# Fitting a minibinder to a MORN repeat protein

The surface this binder covers is a spread of β-strands and connecting loops on a MORN repeat variant family protein from Nocardiopsis. It presents exposed tyrosines, a series of glutamates, some basic and hydrophobic side chains, and stretches of accessible backbone.

The target sequence, which may be one domain of the protein: MKRVNEEELEYDYDAYGAALLDGEPFTGEAIEILGGAVVGLTTFVGGMEDGPQVEWYGSGQIRSEGQVSRVAGAIGVWSEWNESGQLVERKEFNEKGKLISLRQWDGNGVLIKGNSYDPKNGTADLWSCGRQGSR

The starting design, a 73-residue minibinder: MPRYEIIAYLENAATGERIELTLEEILRIAAARGDERAIRRIKGYVEVVPGFVVRVRIPGTKLRYVVRIIRVE

In silico complex, binder last:
């Protein structure tokens, strides 16, 4: 899979911001580099985001990870970690890109926010501080 | 019918620290800097596909523009 620095891409306003490399719709991975460290990765297919997306802190610690579909946007499980490597957020999106679950933890693994959203029947707020493991 | 929210912010790419702004404010900053590449990316994308994350680095800095479109319904 081709990998390029994101700064090498141009964007085609008339094609919904599609990413171009040398005038052609880009398929591959675009990385973002800061001070020699990779701080971002975006996967493109035919100029549009499709596949894995990853972010890292400048330290190299993973910050976030998930997937997008070019037709649905964010899909599946998205995770975020703090700079110490502890999970602090998890989102779930259905195959149509709708957010259906959100959980947040403090840096000690204690659930501080939980939310479930029923795409068929609207919002069901299932969260409050202190509802750890309960749903 | 799907409903969408737009969340936009300026973000430090190294630390993840962010300042939430409106989409209009993000575009004003990009225009003031003459960053046509960022404008093309952001404007071309915001009406098309839910749940996408547009990230564009600001040349010569550790900052990036971020625009997220979130489906809420």
């Amino acid at each position: 899979m081709k990998r390029v620095n994101e700064e090498e891409l141009e964007y085609d306003y008339d094609a919904y911001g599609a990413a171009l490399l040398d005038g052609e719709p880009f398929t591959g991975e675009a990385i973002e580099i800061l001070g020699g460290a990779v701080v971002g990765l975006t996967t493109f297919v035919g100029g549009m985001e499709d596949g894995p997306q990853v972010e890292w802190y400048g330290s190299g610690q993973i910050r976030s990870e998930g997937q997008v579909s070019r037709v649905a946007g964010a899909i599946g499980v998205w995770s975020e970690w703090n700079e110490s490597g502890q999970l602090v957020e998890r989102k779930e999106f259905n195959e149509k890109g709708k957010l259906i679950s959100l959980r947040q933890w403090d840096g000690n693994g204690v659930l501080i926010k939980g939310n479930s959203y029923d795409p068929k029947n609207g919002t069901a707020d299932l969260w409050s501080c202190g509802r750890q493991g309960s749903r | 019918m799907p409903r969408y929210e737009i969340i936009a912010y300026l973000e430090n790419a190294a630390t993840g620290e962010r300042i939430e702004l409106t989409l209009e404010e993000i575009l004003r900053i990009a225009a003031a800097r003459g960053d046509e590449r960022a404008i093309r990316r952001i404007k071309g994308y915001v009406e098309v596909v839910p749940g996408f994350v547009v990230r564009v680095r600001i040349p010569g800095t550790k900052l990036r523009y971020v625009v997220r479109i979130i489906r809420v319904e």

All structures and binding effects here are computed and would need checking by experiment. Each candidate mutates the working design, meaning the best binder so far, and is compared with it.

## The binder's second helix and its neighbours

Does G16W with Y45R strengthen or weaken the complex? Binder Gly16, in strand 2, hydrogen-bonds through its backbone to target Arg63. Binder Tyr45, in helix 2, rests against target Met48 and Glu49 and hydrogen-bonds to the latter.

Prediction: The pair weakens it greatly. The candidate has no reliable modelled placement, so contacts cannot explain the loss or divide the blame.

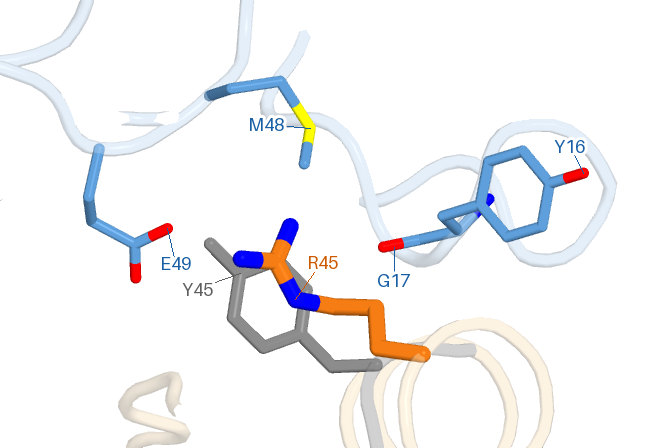
Y45R, overlaid on the earlier design's pose near target Tyr16, Met48 and Glu49, with the old side chain gray, the new one orange and target residues blue. The close-ups each come from a single predicted structure, whose polar contacts are dashed; a bond that most other predictions lack is treated as absent in the text.

Is V49R likely to improve, impair or maintain binding? Binder Val49 sits in the loop after helix 2 and makes no lasting contact with the target.

Prediction: It likely improves binding. The arginine forms a salt bridge with target Glu49, lies against Met48 and hydrogen-bonds to the backbone of Tyr16. A long, positive side chain seems to reach partners that valine cannot. V49R joins the working design.

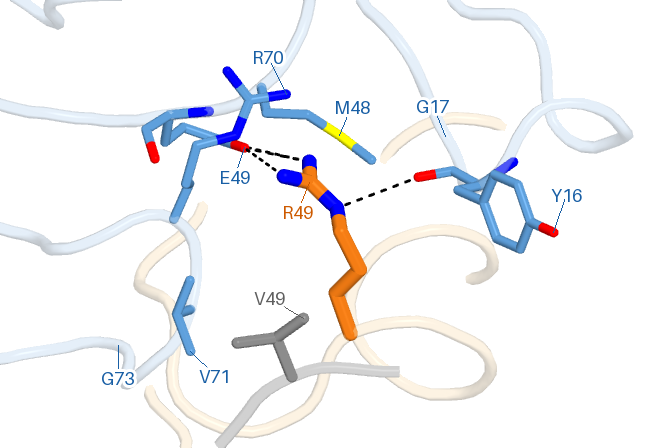
V49R beside target Tyr16, Met48, Glu49 and Arg70.

Does a candidate with R37E and R68E outperform the working design? Binder Arg37, in helix 2, pairs with target Glu6, hydrogen-bonds to the backbone of Glu6 and Leu9, and touches Glu7 and Tyr11. Binder Arg68, in strand 4, only grazes target Glu55 and Trp78.

Prediction: Yes, by a wide margin. Binder Glu37 settles against target Tyr13, and binder Glu68 forms a salt bridge with target Lys91. The new charge pair may help, as may easing repulsion within an arginine-rich binder, but neither mutation is tested alone. Both are carried forward.

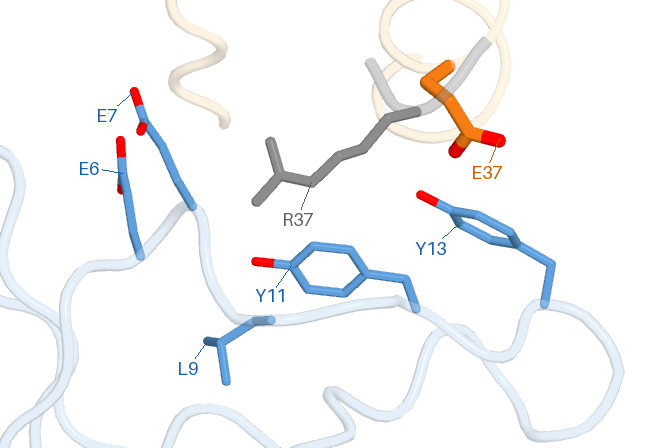
R37E with target Glu6, Glu7, Leu9, Tyr11 and Tyr13.

## Backbone contacts and the patch around target Glu49

Do R71E and E73D, both in strand 4, make the binder less effective? Binder Arg71 lies along target Gly97 and Lys98 and hydrogen-bonds to the backbone of Lys96 and Leu99. Binder Glu73 just brushes target Lys98.

Prediction: Yes, much less effective. Binder Glu71 pairs with target Lys98, while binder Asp73 finds no regular partner. The salt bridge seems a poor exchange for the arginine's packing and hydrogen bonds, though this candidate cannot separate the mutations.

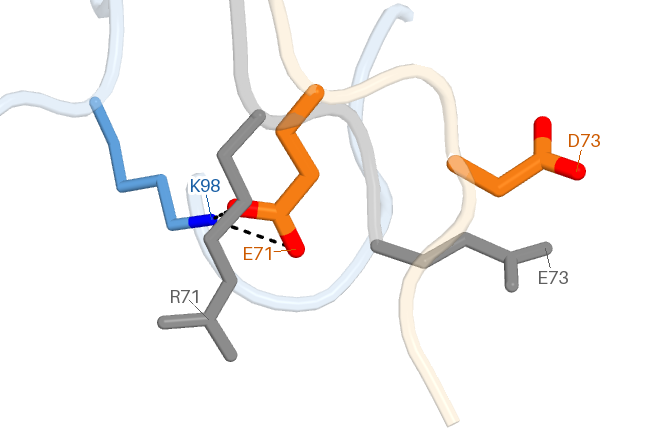
R71E and E73D near target Lys98, with the old binder overlaid on the new pose.

Does G51P strengthen or weaken the complex? Binder Gly51, in strand 3, shares a backbone-to-backbone hydrogen bond with target Ala74.

Prediction: It weakens the complex. Proline only skims target Ala72, Gly73 and Ala74, and the hydrogen bond disappears. Proline has no amide hydrogen and restricts backbone shape, either of which could spoil this close approach.

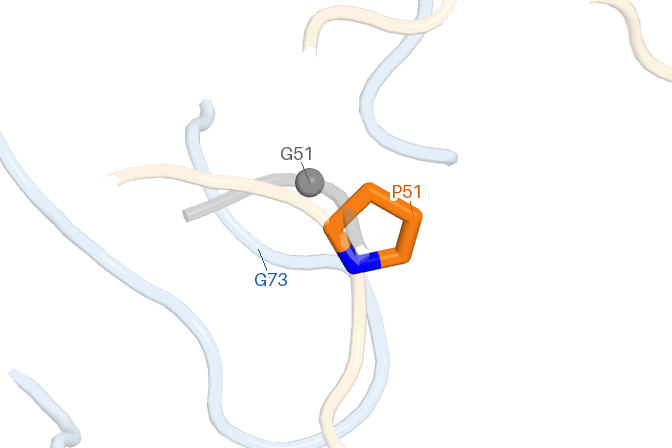
G51P next to target Gly73.

Should we expect R41Y to improve, impair or maintain binding? Binder Arg41, in helix 2, nestles against target Tyr11 and Tyr13.

Prediction: It likely impairs binding severely. The new ring keeps both neighbours and hydrogen-bonds to target Glu49, but binder Arg49 loses its salt bridge to that glutamate and its packing against target Tyr16. The added bond may come at the expense of a more useful arrangement.

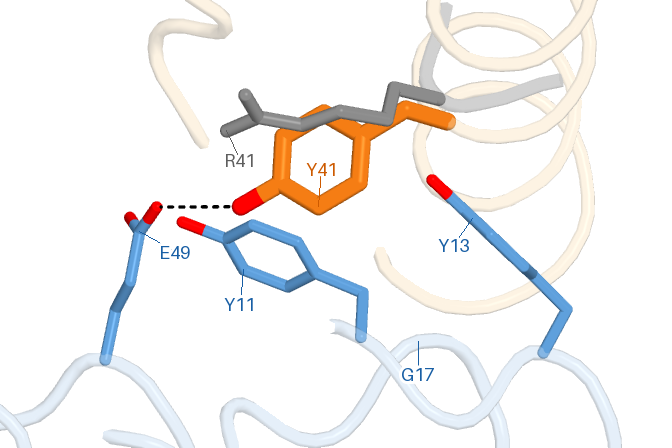
R41Y among target Tyr11, Tyr13, Gly17 and Glu49.

Does Y45R on its own outperform the working design? Binder Tyr45 currently leans on target Glu49 and hydrogen-bonds to it.

Prediction: No, it underperforms. Arginine forms a salt bridge with target Glu49 and a hydrogen bond to the backbone of Tyr16, but the ring's packing goes, and binder Arg49 no longer rests on target Tyr16. With binder Arg41 and Arg49 nearby, another positive charge may crowd the patch.

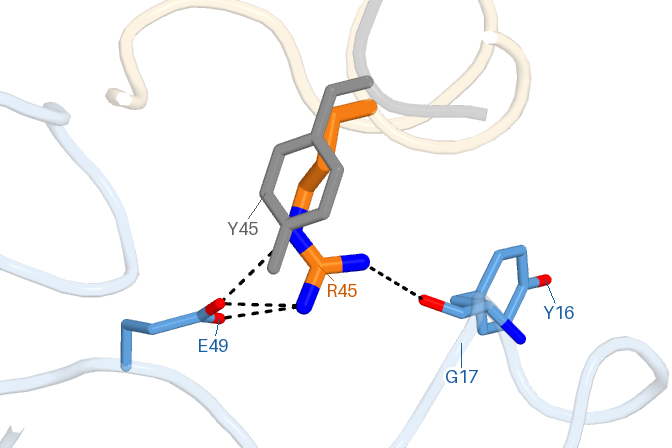
Y45R with target Tyr16, Gly17 and Glu49.

## Loops and charged side chains across the binder's sheet

Does R18Y make the binder less effective? Binder Arg18, in strand 2, forms a salt bridge with target Glu80 while sitting near the like charge of target Arg63.

Prediction: Yes, less effective. Tyrosine lies against target Arg131, which also pairs with binder Glu68. These gains apparently fail to replace the link to target Glu80.

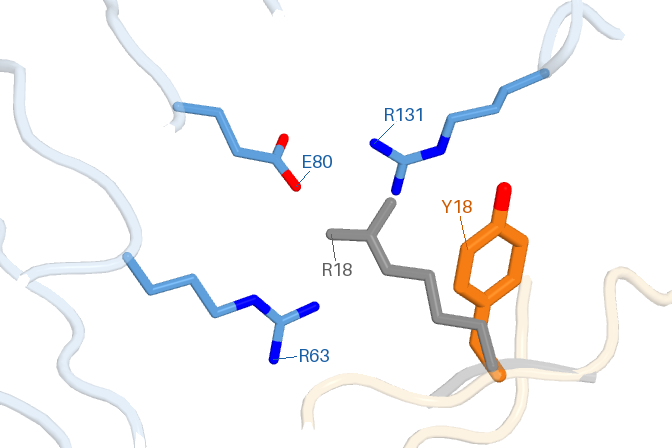
R18Y near target Arg63, Glu80 and Arg131.

Does A13L with R41K strengthen or weaken the complex? Binder Ala13, in a loop, lightly touches target Glu32, Leu34, Val39 and Trp56. Binder Arg41 contacts target Tyr11 and Tyr13.

Prediction: The pair weakens it greatly. Leucine meets target Leu34, and its backbone bonds to target Arg63, while lysine keeps only target Tyr13. Binder Ala14 loses its backbone bond to target Gly58, and binder Arg49 its salt bridge to target Glu49. Disturbance at both sites may contribute.

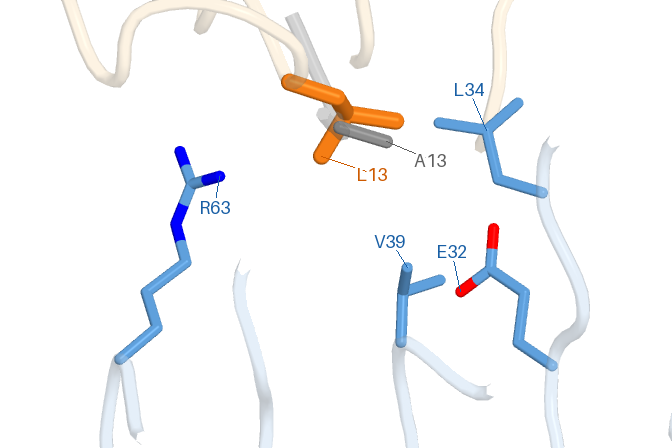
A13L beside target Glu32, Leu34, Val39 and Arg63.

Is R71E alone likely to improve, impair or maintain binding? Binder Arg71 runs along the target loop from Lys96 to Leu99, combining packing with hydrogen bonds to the backbone.

Prediction: It likely impairs binding severely. Glutamate again trades those contacts for a salt bridge with target Lys98, so a large loss does not require E73D. Fit along this loop seems to count for more than an opposite charge.

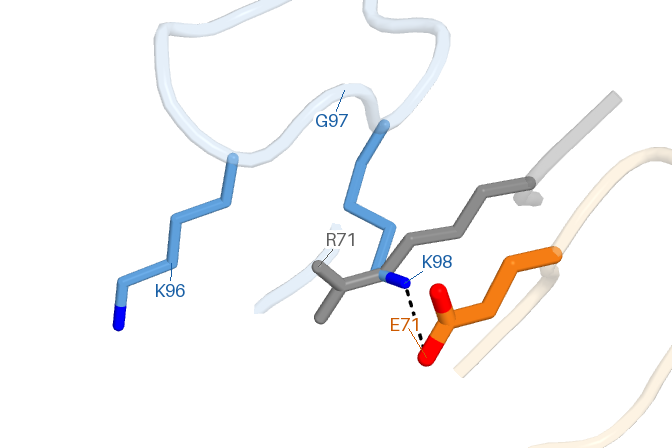
R71E against target Lys96, Gly97 and Lys98.

Does K62Q outperform the working design? Binder Lys62, in the loop before strand 4, rests on target Leu34.

Prediction: No, the two are about level. Glutamine touches the same leucine, suggesting that the contact depends on the side chain's carbon stem and needs no charge. The working design keeps lysine.

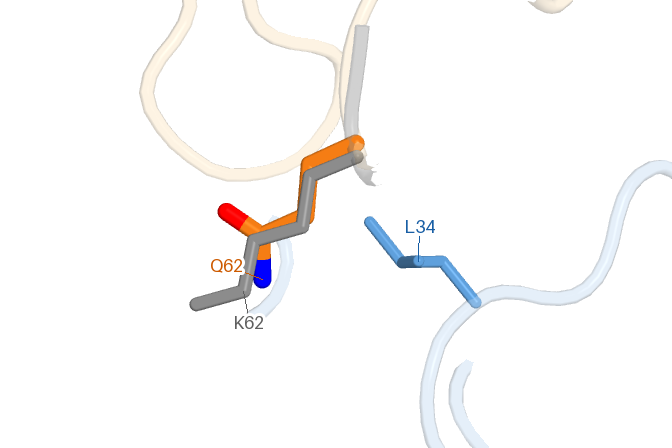
K62Q next to target Leu34.

Does R18G make the binder less effective? It removes the binder side chain that pairs with target Glu80 and approaches target Arg63.

Prediction: Yes, less effective. Glycine holds no persistent contact, and binder Arg57 slips from target Ile33 and Leu34. As with tyrosine, losing the salt bridge seems to outweigh any relief from repulsion, and glycine may also loosen the strand.

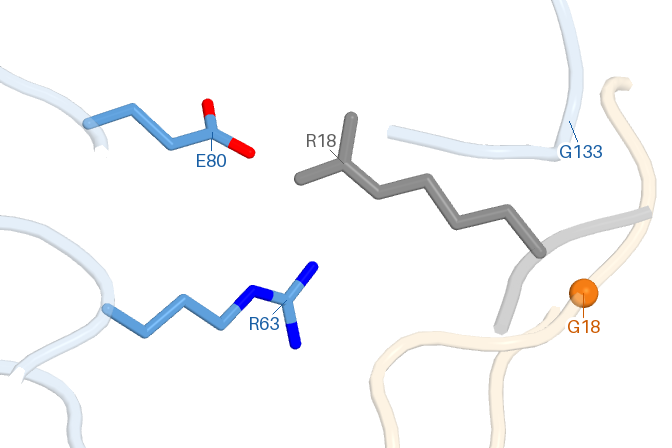
R18G with target Arg63, Glu80 and Gly133.

## The target's tyrosines and acidic strands

Does G44F strengthen or weaken the complex? Binder Gly44 lies in helix 2 without a consistent target partner.

Prediction: It strengthens the complex. Phenylalanine fits against target Tyr13, Tyr16 and Gly17. Binder Arg41 also regains a salt bridge with target Glu49, and binder Arg49 bonds to the backbone of target Arg70. The ring probably fills an empty aromatic niche, and replacing glycine may steady the helix. G44F joins the working design.

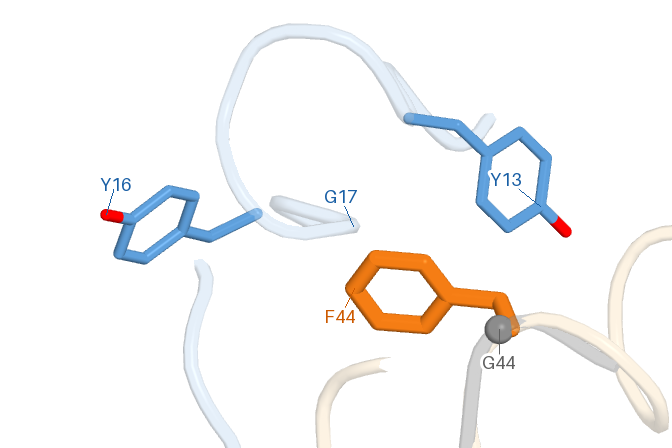
G44F beside target Tyr13, Tyr16 and Gly17.

Should R57A improve, impair or maintain binding? Binder Arg57, in strand 3, forms a salt bridge with target Glu32, hydrogen-bonds to the backbone of Ile33 and lies against Leu34.

Prediction: It likely impairs binding severely. Alanine scarcely reaches target Glu32, and the binder shifts on the target. The arginine appears to be an anchor, supplying charge, hydrogen bonding and packing at once.

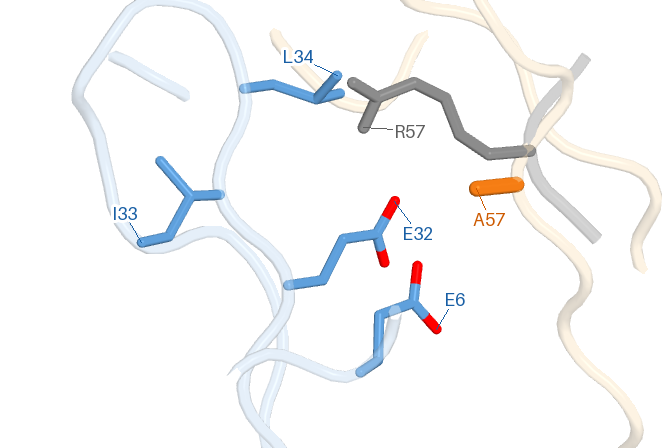
R57A near target Glu6, Glu32, Ile33 and Leu34.

Does R40I outperform the working design? Binder Arg40, in helix 2, leans on target Tyr13.

Prediction: No, it performs on par. Isoleucine covers the same ring, so nonpolar contact seems to be enough here. The arginine stays.

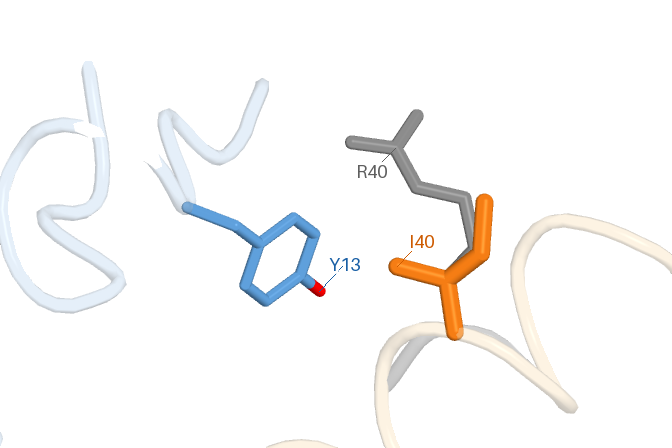
R40I against target Tyr13.

## Where the binder's strands and turns meet the target

Do E11K and F52I make the binder less effective? Binder Glu11, in strand 1, touches target Arg63 and forms a salt bridge with it, close to the like charge of target Glu55. Binder Phe52, in strand 3, sits among target Glu49, Val68, Arg70 and Gly73.

Prediction: Yes, much less effective. Lysine pairs with target Glu55 but lies against the positive Arg63, while isoleucine makes only glancing contact where the ring sat. Lost packing and the rearranged charges could both matter.

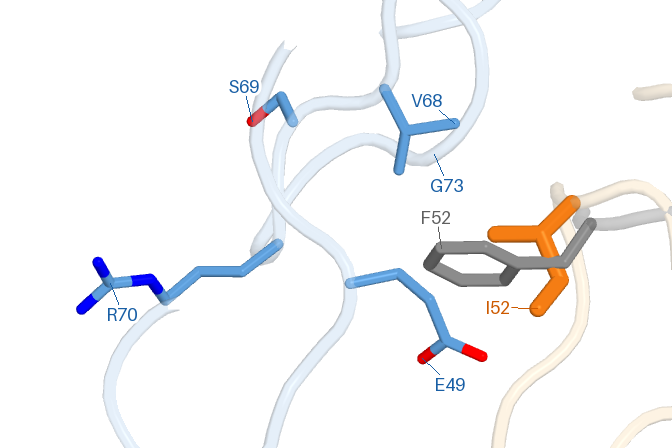
F52I among target Glu49, Val68, Ser69, Arg70 and Gly73.

Does A13L by itself strengthen or weaken the complex? The binder's small Ala13 is just within reach of target Glu32, Leu34, Val39 and Trp56.

Prediction: It weakens the complex. Leucine presses on target Glu32, while binder Arg57 loses contact with target Leu34 and binder Arg64 loses its bond to the backbone of target Val39. The extra bulk probably displaces useful neighbours.

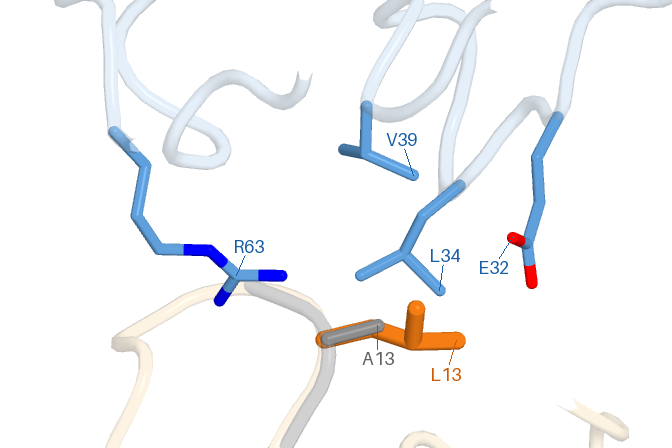
A13L with target Glu32, Leu34, Val39 and Arg63.

Is G51Y with V72W likely to improve, impair or maintain binding? Binder Gly51 has its backbone bond to target Ala74, and binder Val72, in strand 4, touches target Tyr117.

Prediction: The pair likely impairs binding. Tyrosine reaches target Glu49 but gives up the backbone bond, and tryptophan leaves target Tyr117 to brush Lys98 and Leu99. Either side chain may be too large for its site, and their effects are not separated.

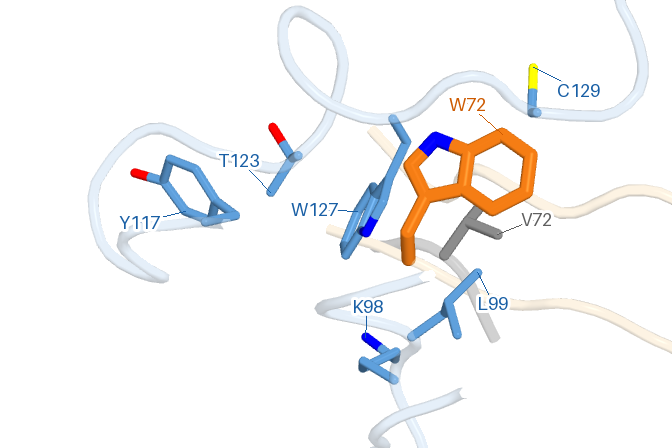
V72W near target Lys98, Leu99, Tyr117 and Trp127.

## What this surface wants from a binder

The best design overall carries R37E, G44F, V49R and R68E. It is predicted to bind far better than the start, with a confidently modelled interface.

Its sequence: MPRYEIIAYLENAATGERIELTLEEILRIAAARGDEEAIRRIKFYVEVRPGFVVRVRIPGTKLRYVVEIIRVE

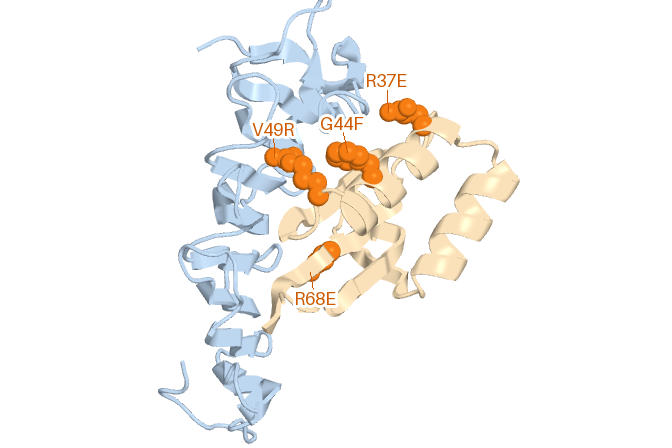
The whole final complex, with the target pale blue, the binder pale orange and side chains that differ from the start as orange spheres.

Around the target's tyrosines and Glu49, the predictions favor a mix of rings and arginines on the binder: Phe44 and Tyr45, flanked by Arg41 and Arg49. They also favor glutamates at binder positions 37 and 68, tested only together, facing target Tyr13 and Lys91.

Along the binder's sheet, they favor arginine at position 57 for target Glu32, at 71 for the target's Lys96 to Leu99 loop, and at 18 for target Glu80. Binder Glu11 and Phe52 are worth retaining on their joint evidence. Binder positions 40 and 62 look more tolerant, each accepting a neutral replacement that preserves its packing.

The predictions argue against bulk at binder position 13 and against giving up the backbone bond at binder Gly51. They also discourage trading established packing and hydrogen bonds for a lone salt bridge, or adding a contact that pushes a neighbour off its own.